The target was a DUF4926 domain-containing protein: MNEVTNPELGAELGLAPGDTVEMVTDEWDFVAEKGERGKITHFLLDAGTTFVYVLFGDAHFPFTADEIKKVEVGQ

The starting nanobody, numbered sequentially like the target: QVQLQESGGGLVQAGGSLRLSCAVSGITSDIQIMYWYRQAPGKQRELVAIIFRSGSKDYADSAKGRFTISRDNTKNTVYLQMDNLKPEDTAVYYCNALIDKRRYWGQGTQVTVSS

Backbone model:
């Protein structure tokens, strides 16, 4: 059974399911502290906005692209 | 200035129901997402329910089948109907709104479910 991940929505943002991202804002510190890393699971388009679902530990939440950044090797 | 006001919490016996409200005021833009979260003593906050601008909804596994999120766009208010309440639902419930790429938090409302 295949999970729907909507990878085309992510590709427009330079992101893919399974990517590691880092929290860049303090506004979510009850979910993840700034600098904490999580993994992208899937994407959702709603009313013109692409949301990025990220798993930070046990917390699975939709974020906007400006709240996270992709982690590159050596960073 | 944007304000979120939760209401509807209280003490209820197990098996009972409560309806929480989150009223949003001071906005000039449409609300993109409304969330309900909860935090029990000594635990991290957990997501309970989400309603998107389109009306699409998502629920945590612990809420599915018992809780219903809904929205009145004319009042900028979101509701959480909680049925068949259990002692483990005891927590402070918070709403959050995403408006114009900024997030706003309410102060929370206490829900206590006695056995």
């Amino acid at each position: 059974m295949n999970e729907v991940t909507n990878p085309e929505l992510g590709a427009e943002l330079g992101l893919a399911p399974g990517d590691t991202v880092e929290m860049v804002t303090d506004e979510w510190d009850f979910v993840a502290e700034k600098g904490e890393r999580g993994k992208i699971t899937h994407f959702l388009l709603d009313a013109g906005t692409t949301f990025v679902y990220v798993l930070f530990g046990d917390a699975h939440f939709p974020f906007t692209a400006d709240e996270i950044k992709k982690v590159e090797v050596g960073q | 200035q944007v304000q979120l006001q939760e209401s509807g919490g209280g003490l209820v016996q197990a098996g009972g129901s409560l309806r929480l409200s989150c009223a949003v005021s001071g906005i000039t833009s449409d609300i993109q997402i409304m969330y309900w979260y909860r935090q029990a003593p000594g635990k991290q906050r957990e997501l309970v329910a989400i309603i998107f601008r389109s009306g699409s909804k998502d629920y945590a596994d612990s809420a599915k089948g018992r809780f219903t999120i809904s929205r009145d766009n004319t009042k900028n208010t979101v509701y959480l109907q909680m049925d068949n309440l259990k002692p483990e639902d005891t927590a402070v419930y918070y709403c959050n709104a995403l408006i114009d790429k900024r997030r706003y938090w309410g102060q929370g409302t206490q829900v206590t479910v006695s056995s």

All structures and binding outcomes here came from prediction, not measurement.

The first mutant changed the binder's isoleucine 33 to methionine and arginine 103 to histidine. Ile33 had rested on target Phe51, while Arg103 had lain against target Trp28 and formed a salt bridge with Glu67. The pair was predicted to improve binding and became the running best. Met33 additionally reached target Phe61, and His103 kept Trp28 while hydrogen bonding to Glu67. Methionine's longer, flexible chain may have suited this aromatic surface, though either substitution could have been responsible.

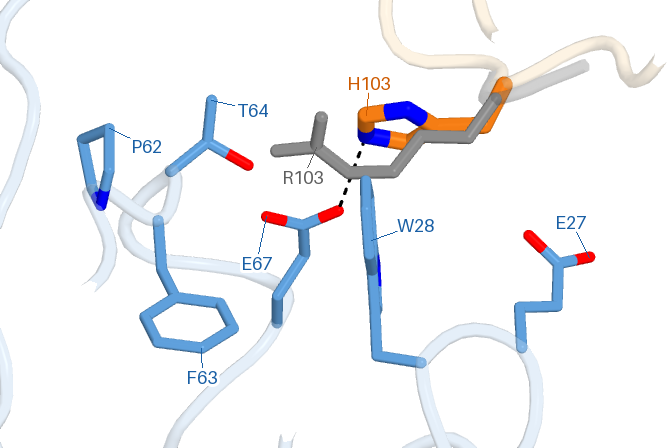
Arginine 103 to histidine, with the old side chain gray, the new one orange, and target residues including Trp28 and Glu67 blue. Each close-up shows one of several predicted models, with close polar atoms joined by dashes; some don't hold up in repeat predictions, and the text doesn't count them.

Next came glutamine 32 to tyrosine, tyrosine 35 to phenylalanine, asparagine 96 to methionine and histidine 103 to phenylalanine. Gln32 and His103 had hydrogen bonded to target Thr49 and Glu67 respectively, Tyr35 had touched target Trp28, Phe30 and Phe61, and Asn96 had no steady partner. The set was predicted to impair binding severely. No reliable pose emerged, so lost polar interactions were only a possible cause.

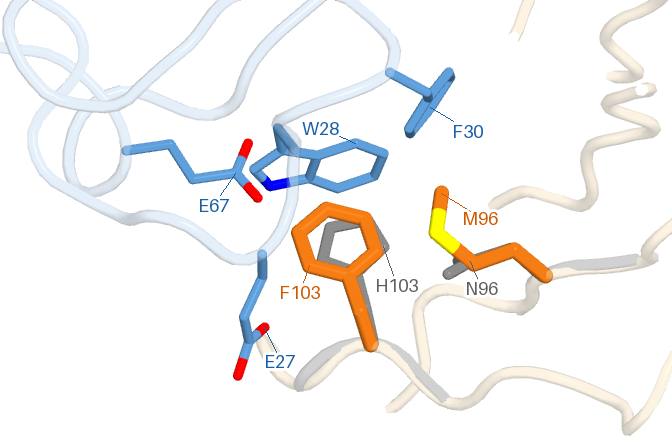
Histidine 103 to phenylalanine and asparagine 96 to methionine, overlaid on the earlier pose near target Trp28, Phe30 and Glu67.

Another mutant combined isoleucine 50 to aspartate, arginine 53 to histidine, asparagine 96 to tryptophan and leucine 98 to serine. On the target, Ile50 had covered Phe61 and Pro62, Arg53 had held Asp46 and Ala47, and Leu98 had met Phe51. These substitutions were predicted to destabilize the complex. The binder shifted, with Asp50 hydrogen bonding to target Tyr53 and Trp96 meeting target Trp28 and Phe30, but His53 and Ser98 made little contact. Replacing two hydrophobic side chains with polar ones probably outweighed the gains.

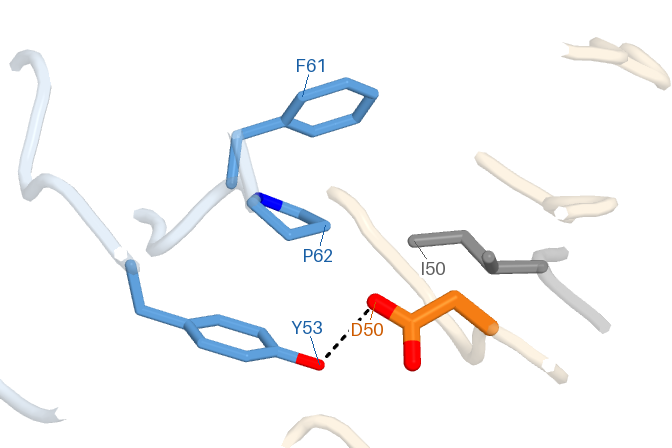
Isoleucine 50 to aspartate beside target Tyr53, Phe61 and Pro62.

Tyrosine 35 to asparagine was then tried with isoleucine 50 to leucine, phenylalanine 52 to tyrosine and leucine 98 to isoleucine. All four old residues had lain against the target, Phe52 of the CDR2 loop spanning its Leu44, Asp46, Phe51 and Pro62. The combination was predicted to diminish binding sharply. The binder could not be placed with confidence; several changes of shape at once may have spoiled the fit.

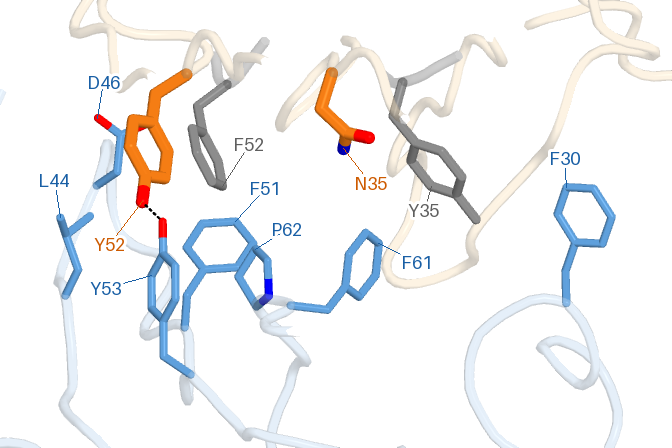
Phenylalanine 52 to tyrosine and tyrosine 35 to asparagine, with target Phe30, Leu44, Phe51 and Phe61.

The next substitutions were tyrosine 35 to tryptophan, arginine 53 to valine and asparagine 96 to valine. Tyr35 had sat among the target's aromatic rings, and Arg53 had hydrogen bonded to the backbone of target Ala47. This mutant was predicted to impair binding. Trp35 kept the same partners, but Val53 lost Ala47, and binder Met33 and Ile50 left target Phe61, perhaps displaced by the larger ring.

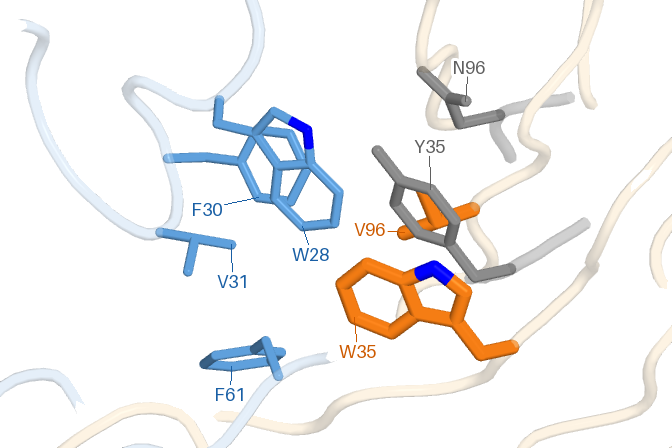
Tyrosine 35 to tryptophan and asparagine 96 to valine near target Trp28, Phe30 and Phe61.

Glutamine 32 to lysine, arginine 53 to glutamine and serine 56 to isoleucine followed. Gln32 had bonded to target Thr49, Arg53 had engaged target Asp46 and Ala47, and Ser56 had grazed Asp46. The trio was predicted to boost binding and was carried forward. Gln53 retained the backbone hydrogen bond to Asp46 and still rested on Ala47, while Lys32 and Ile56 only brushed the target. These contacts did not explain the gain.

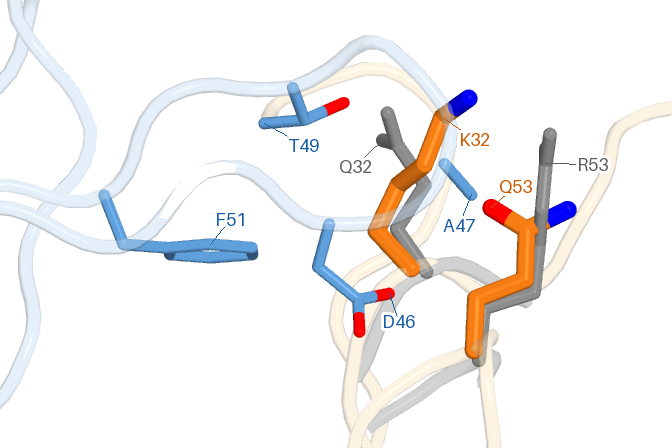
Arginine 53 to glutamine and glutamine 32 to lysine, with target Asp46, Ala47 and Thr49.

On this new running best, phenylalanine 52 to glycine was paired with serine 54 to lysine. Phe52 had covered the patch around target Leu44 and Phe51, and Ser54 had bonded to target Asp46 through both backbone and side chain. The pair was predicted to destabilize the complex greatly, leaving no dependable pose. Glycine presumably left a hole, and lysine, despite its complementary charge, may have been too long to replace serine.

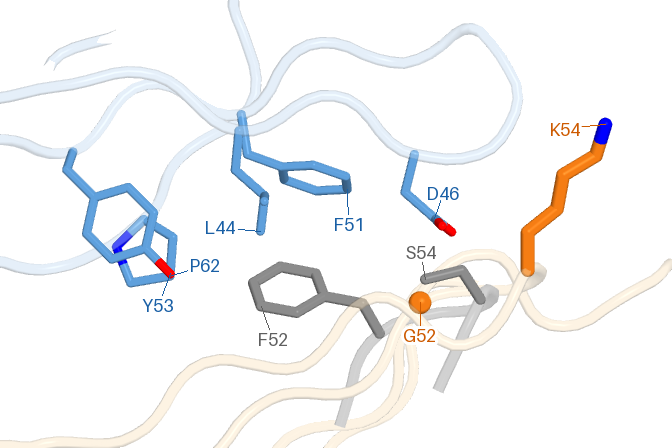
Phenylalanine 52 to glycine and serine 54 to lysine beside target Leu44, Asp46 and Phe51.

A further mutant carried methionine 33 to leucine, phenylalanine 52 to leucine, aspartate 58 to leucine and histidine 103 to tyrosine. Met33 and Phe52 had shared target Phe51, while Asp58 and His103 had bonded to target Tyr53 and Glu67. It was predicted to diminish binding. Tyr103 added contact with target Glu27, but Leu33 and Leu52 reached less of the hydrophobic surface and Leu58 could not hydrogen bond, losses that likely dominated.

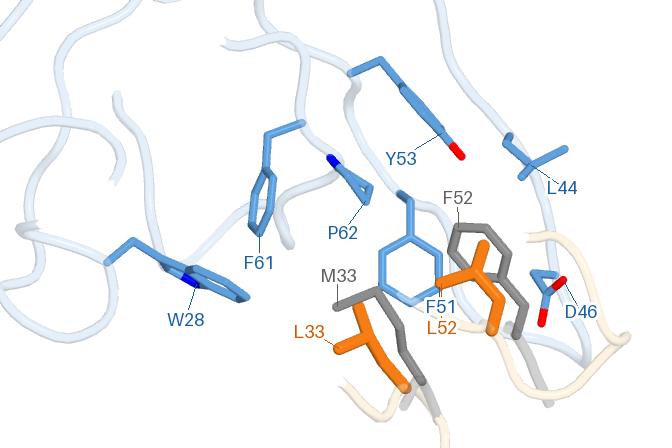
Phenylalanine 52 to leucine and methionine 33 to leucine, with target Leu44, Phe51 and Phe61.

Aspartate 58 to glutamate came with asparagine 96 to serine and arginine 102 to serine. Of the old residues, only Asp58 had a steady partner, target Tyr53. Predicted binding was essentially unchanged, and the running best stayed. Glu58 preserved the hydrogen bond and leaned on the ring, but also approached the like charge of target Glu3, which may have offset any benefit.

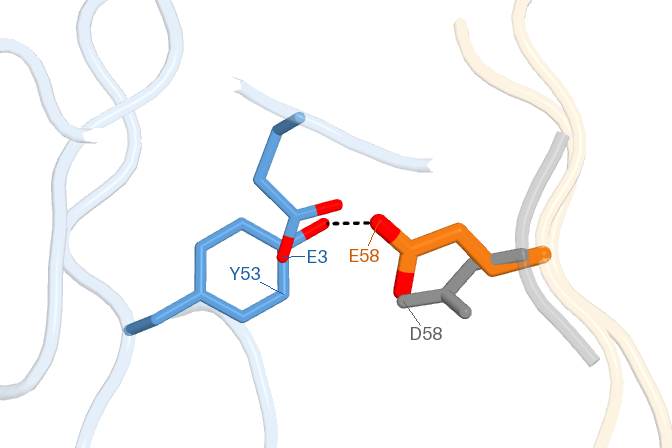
Aspartate 58 to glutamate near target Glu3 and Tyr53.

Then came phenylalanine 52 to lysine, glutamine 53 to methionine, aspartate 58 to phenylalanine and histidine 103 to tyrosine. The three CDR2 residues had engaged the target around Asp46, Phe51 and Tyr53, and His103 had met target Trp28 and Glu67. The set was predicted to impair binding heavily. No trustworthy pose resulted, but putting a charge on a largely hydrophobic patch was a plausible cost.

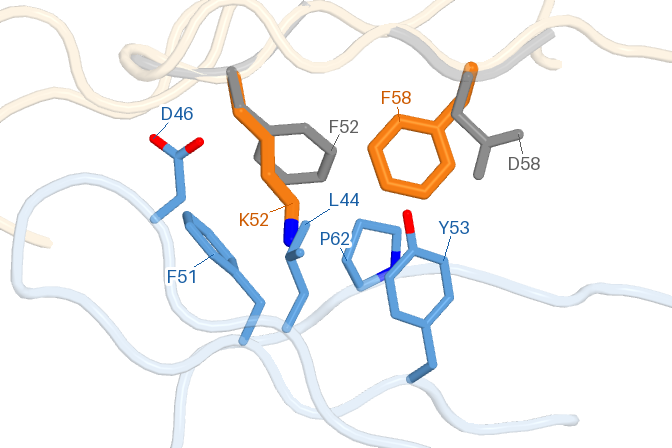
Phenylalanine 52 to lysine and aspartate 58 to phenylalanine, overlaid on the earlier pose by target Leu44, Phe51 and Tyr53.

Aspartate 58 to isoleucine was tested alongside lysine 101 to arginine. Asp58 had bonded to target Tyr53, and Lys101 in CDR3 had skimmed target Asp66. Together they were predicted to destabilize the complex. Arg101 gained a salt bridge with Asp66, while Ile58 hardly reached Tyr53, suggesting that the lost hydrogen bond mattered more than the new charge pair.

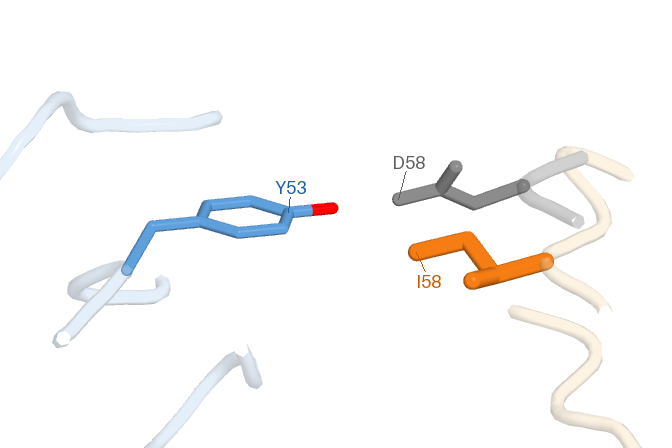
Aspartate 58 to isoleucine beside target Tyr53.

The next mutant changed lysine 32 to glycine, phenylalanine 52 to isoleucine and leucine 98 to tyrosine. Lys32 had made only glancing contacts, whereas Phe52 and Leu98 had both pressed on target Phe51. It was predicted to diminish binding. In a shifted pose, Tyr98 reached target Thr49, Phe51 and Thr64, but Ile52 kept only target Leu44 and Asp46. A short, branched chain apparently could not stand in for the broad ring.

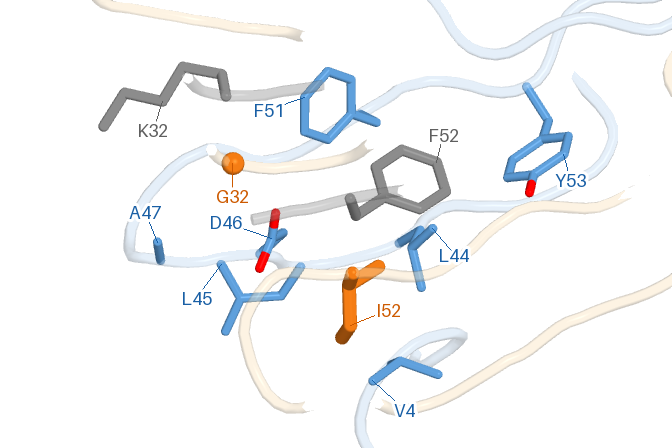
Phenylalanine 52 to isoleucine and lysine 32 to glycine, with target Leu44, Asp46 and Phe51.

Methionine 33 to serine, tyrosine 35 to lysine, phenylalanine 52 to aspartate and aspartate 58 to glycine were made together. The first three positions had covered much of the target's aromatic face, and Asp58 had bonded to its Tyr53. This was predicted to impair binding drastically. The pose was uncertain, probably because small or charged side chains offered those rings little to rest against.

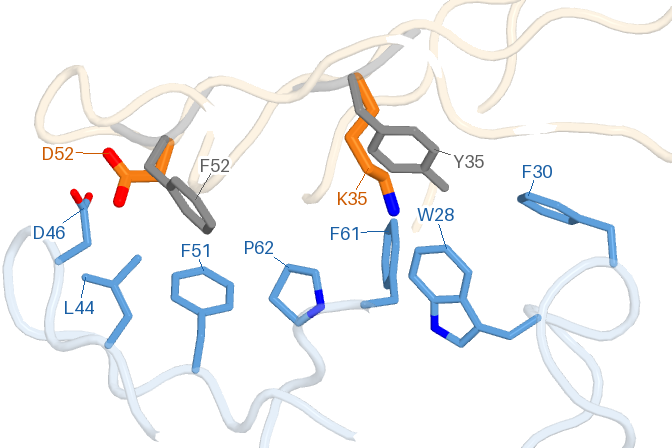
Phenylalanine 52 to aspartate and tyrosine 35 to lysine, overlaid on the earlier pose near target Trp28, Asp46, Phe51 and Phe61.

Another set comprised methionine 33 to phenylalanine, serine 54 to tyrosine, isoleucine 56 to leucine and leucine 98 to isoleucine. Met33 and Leu98 had touched target Phe51, and Ser54 had bonded to target Asp46, which Ile56 grazed. The set was predicted to destabilize the complex severely, and no convincing pose was found. Bulky rings at 33 and 54 may have crowded sites suited to slimmer residues.

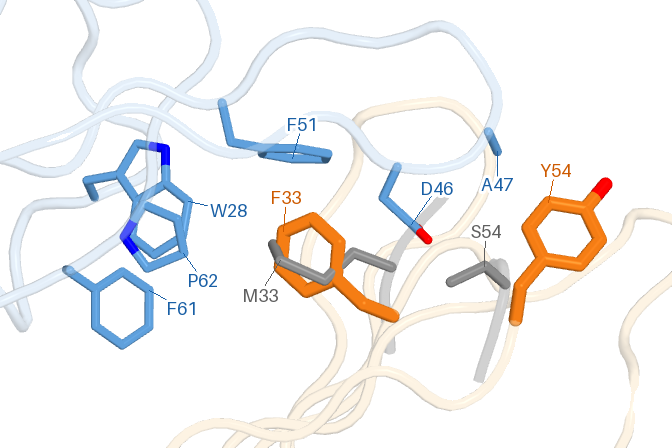
Methionine 33 to phenylalanine and serine 54 to tyrosine, with target Asp46, Phe51 and Phe61.

Glutamine 53 to threonine was coupled with aspartate 58 to asparagine. Gln53 had contacted target Asp46 and Ala47, and Asp58 target Tyr53. The pair was predicted to diminish binding. Both new residues kept those interactions, so the contacts gave no explanation. Neutral asparagine might have accepted a weaker hydrogen bond than a carboxylate, though threonine could also have contributed.

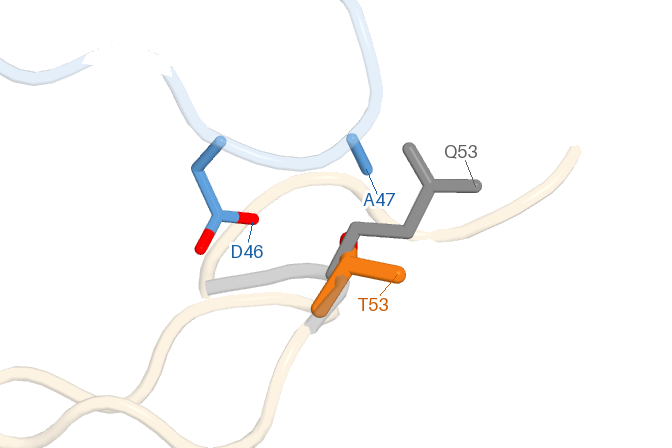
Glutamine 53 to threonine beside target Asp46 and Ala47.

Tyrosine 35 to arginine arrived with glutamine 53 to methionine, isoleucine 56 to tryptophan and aspartate 58 to glutamate. Tyr35 had touched target Trp28, Phe30 and Phe61, while the others had faced target Asp46 or Tyr53. Predicted binding held about level, and the mutant was not kept. Arg35 retained only Trp28, but binder Tyr37 and Trp105 also settled against that ring, possibly compensating. Glu58 maintained the hydrogen bond.

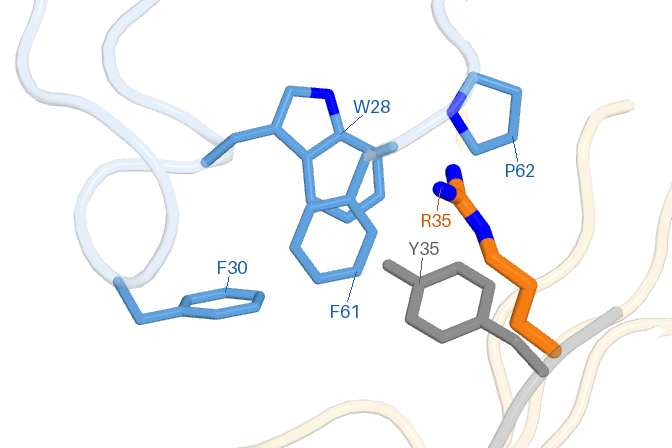
Tyrosine 35 to arginine near target Trp28, Phe30 and Phe61.

Next were methionine 33 to phenylalanine, isoleucine 50 to leucine, phenylalanine 52 to alanine and aspartate 58 to isoleucine. Between them, the old residues had engaged the target around Phe51, Tyr53, Phe61 and Pro62. The substitutions were predicted to impair binding greatly. Without a reliable pose the cause was unclear, though losing both the ring at 52 and the acid at 58 was a likely contributor.

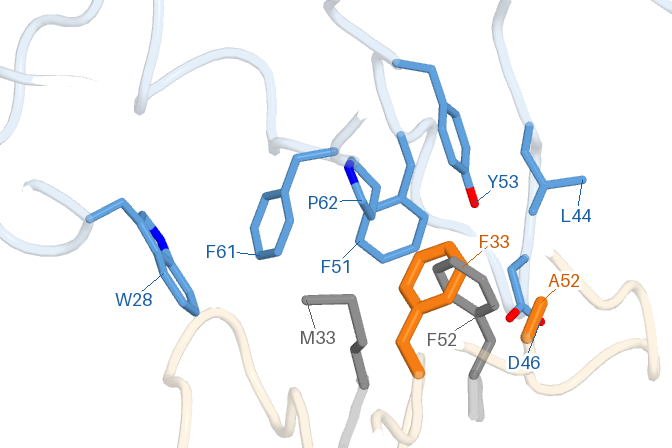
Methionine 33 to phenylalanine and phenylalanine 52 to alanine, with target Phe51, Phe61 and Pro62.

Methionine 34 to threonine and lysine 57 to isoleucine were combined with aspartate 58 to glutamate and asparagine 96 to serine. Only Asp58 had steadily touched the target, at Tyr53. This mutant was predicted to stabilize the complex greatly and became the running best. Glu58 kept the hydrogen bond, and the other three still lacked steady contacts. Elsewhere, Met33 gained target Pro62, Tyr35 hydrogen bonded to target Trp28, and binder Trp105 met the same ring, while Ile50 left target Phe61. Since Glu58 and Ser96 had appeared in an earlier, neutral mutant, Thr34 or Ile57 may have helped indirectly by repositioning neighbors, but neither was tested alone.

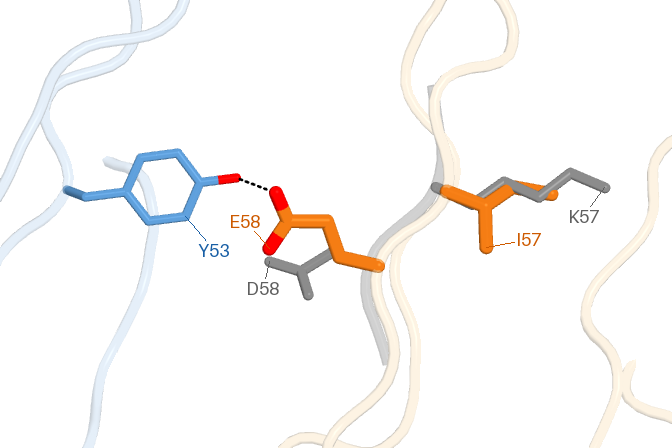
Aspartate 58 to glutamate and lysine 57 to isoleucine, with target Tyr53.

That mutant was the best overall, confidently modelled and predicted to bind far better than the starting nanobody: QVQLQESGGGLVQAGGSLRLSCAVSGITSDIKMTYWYRQAPGKQRELVAIIFQSGIIEYADSAKGRFTISRDNTKNTVYLQMDNLKPEDTAVYYCSALIDKRHYWGQGTQVTVSS

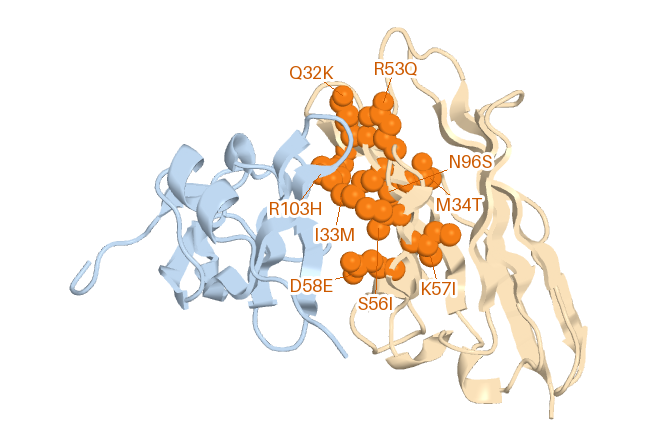
The final complex, with the target pale blue, the binder pale orange and side chains that differ from the start as orange spheres.

For this target, the predictions favored broad hydrophobic coverage backed by specific polar contacts. Binder Phe52 covered target Leu44, Phe51 and Pro62, and every mutant replacing it fared worse, although always alongside other substitutions. Flexible Met33 and aliphatic Leu47, Ile50 and Leu98 filled in over target Phe51, Phe61 and Pro62. Binder Tyr35, Tyr37, His103 and Trp105 supplied rings around target Trp28 and Phe30, though arginine at 35 was tolerated in one combination.

Among polar contacts, the predictions favored aspartate or glutamate at binder position 58 for target Tyr53, and small Ser54 plus the backbone of binder residue 53 for target Asp46. His103 hydrogen bonded to target Glu67, and framework Arg45 formed a salt bridge with target Asp29. The models argued against shrinking or charging position 52, enlarging 54, removing the acid at 58, or making several hydrophobic positions polar at once. They favored keeping that core while varying peripheral binder positions such as 32, 34, 56 and 57.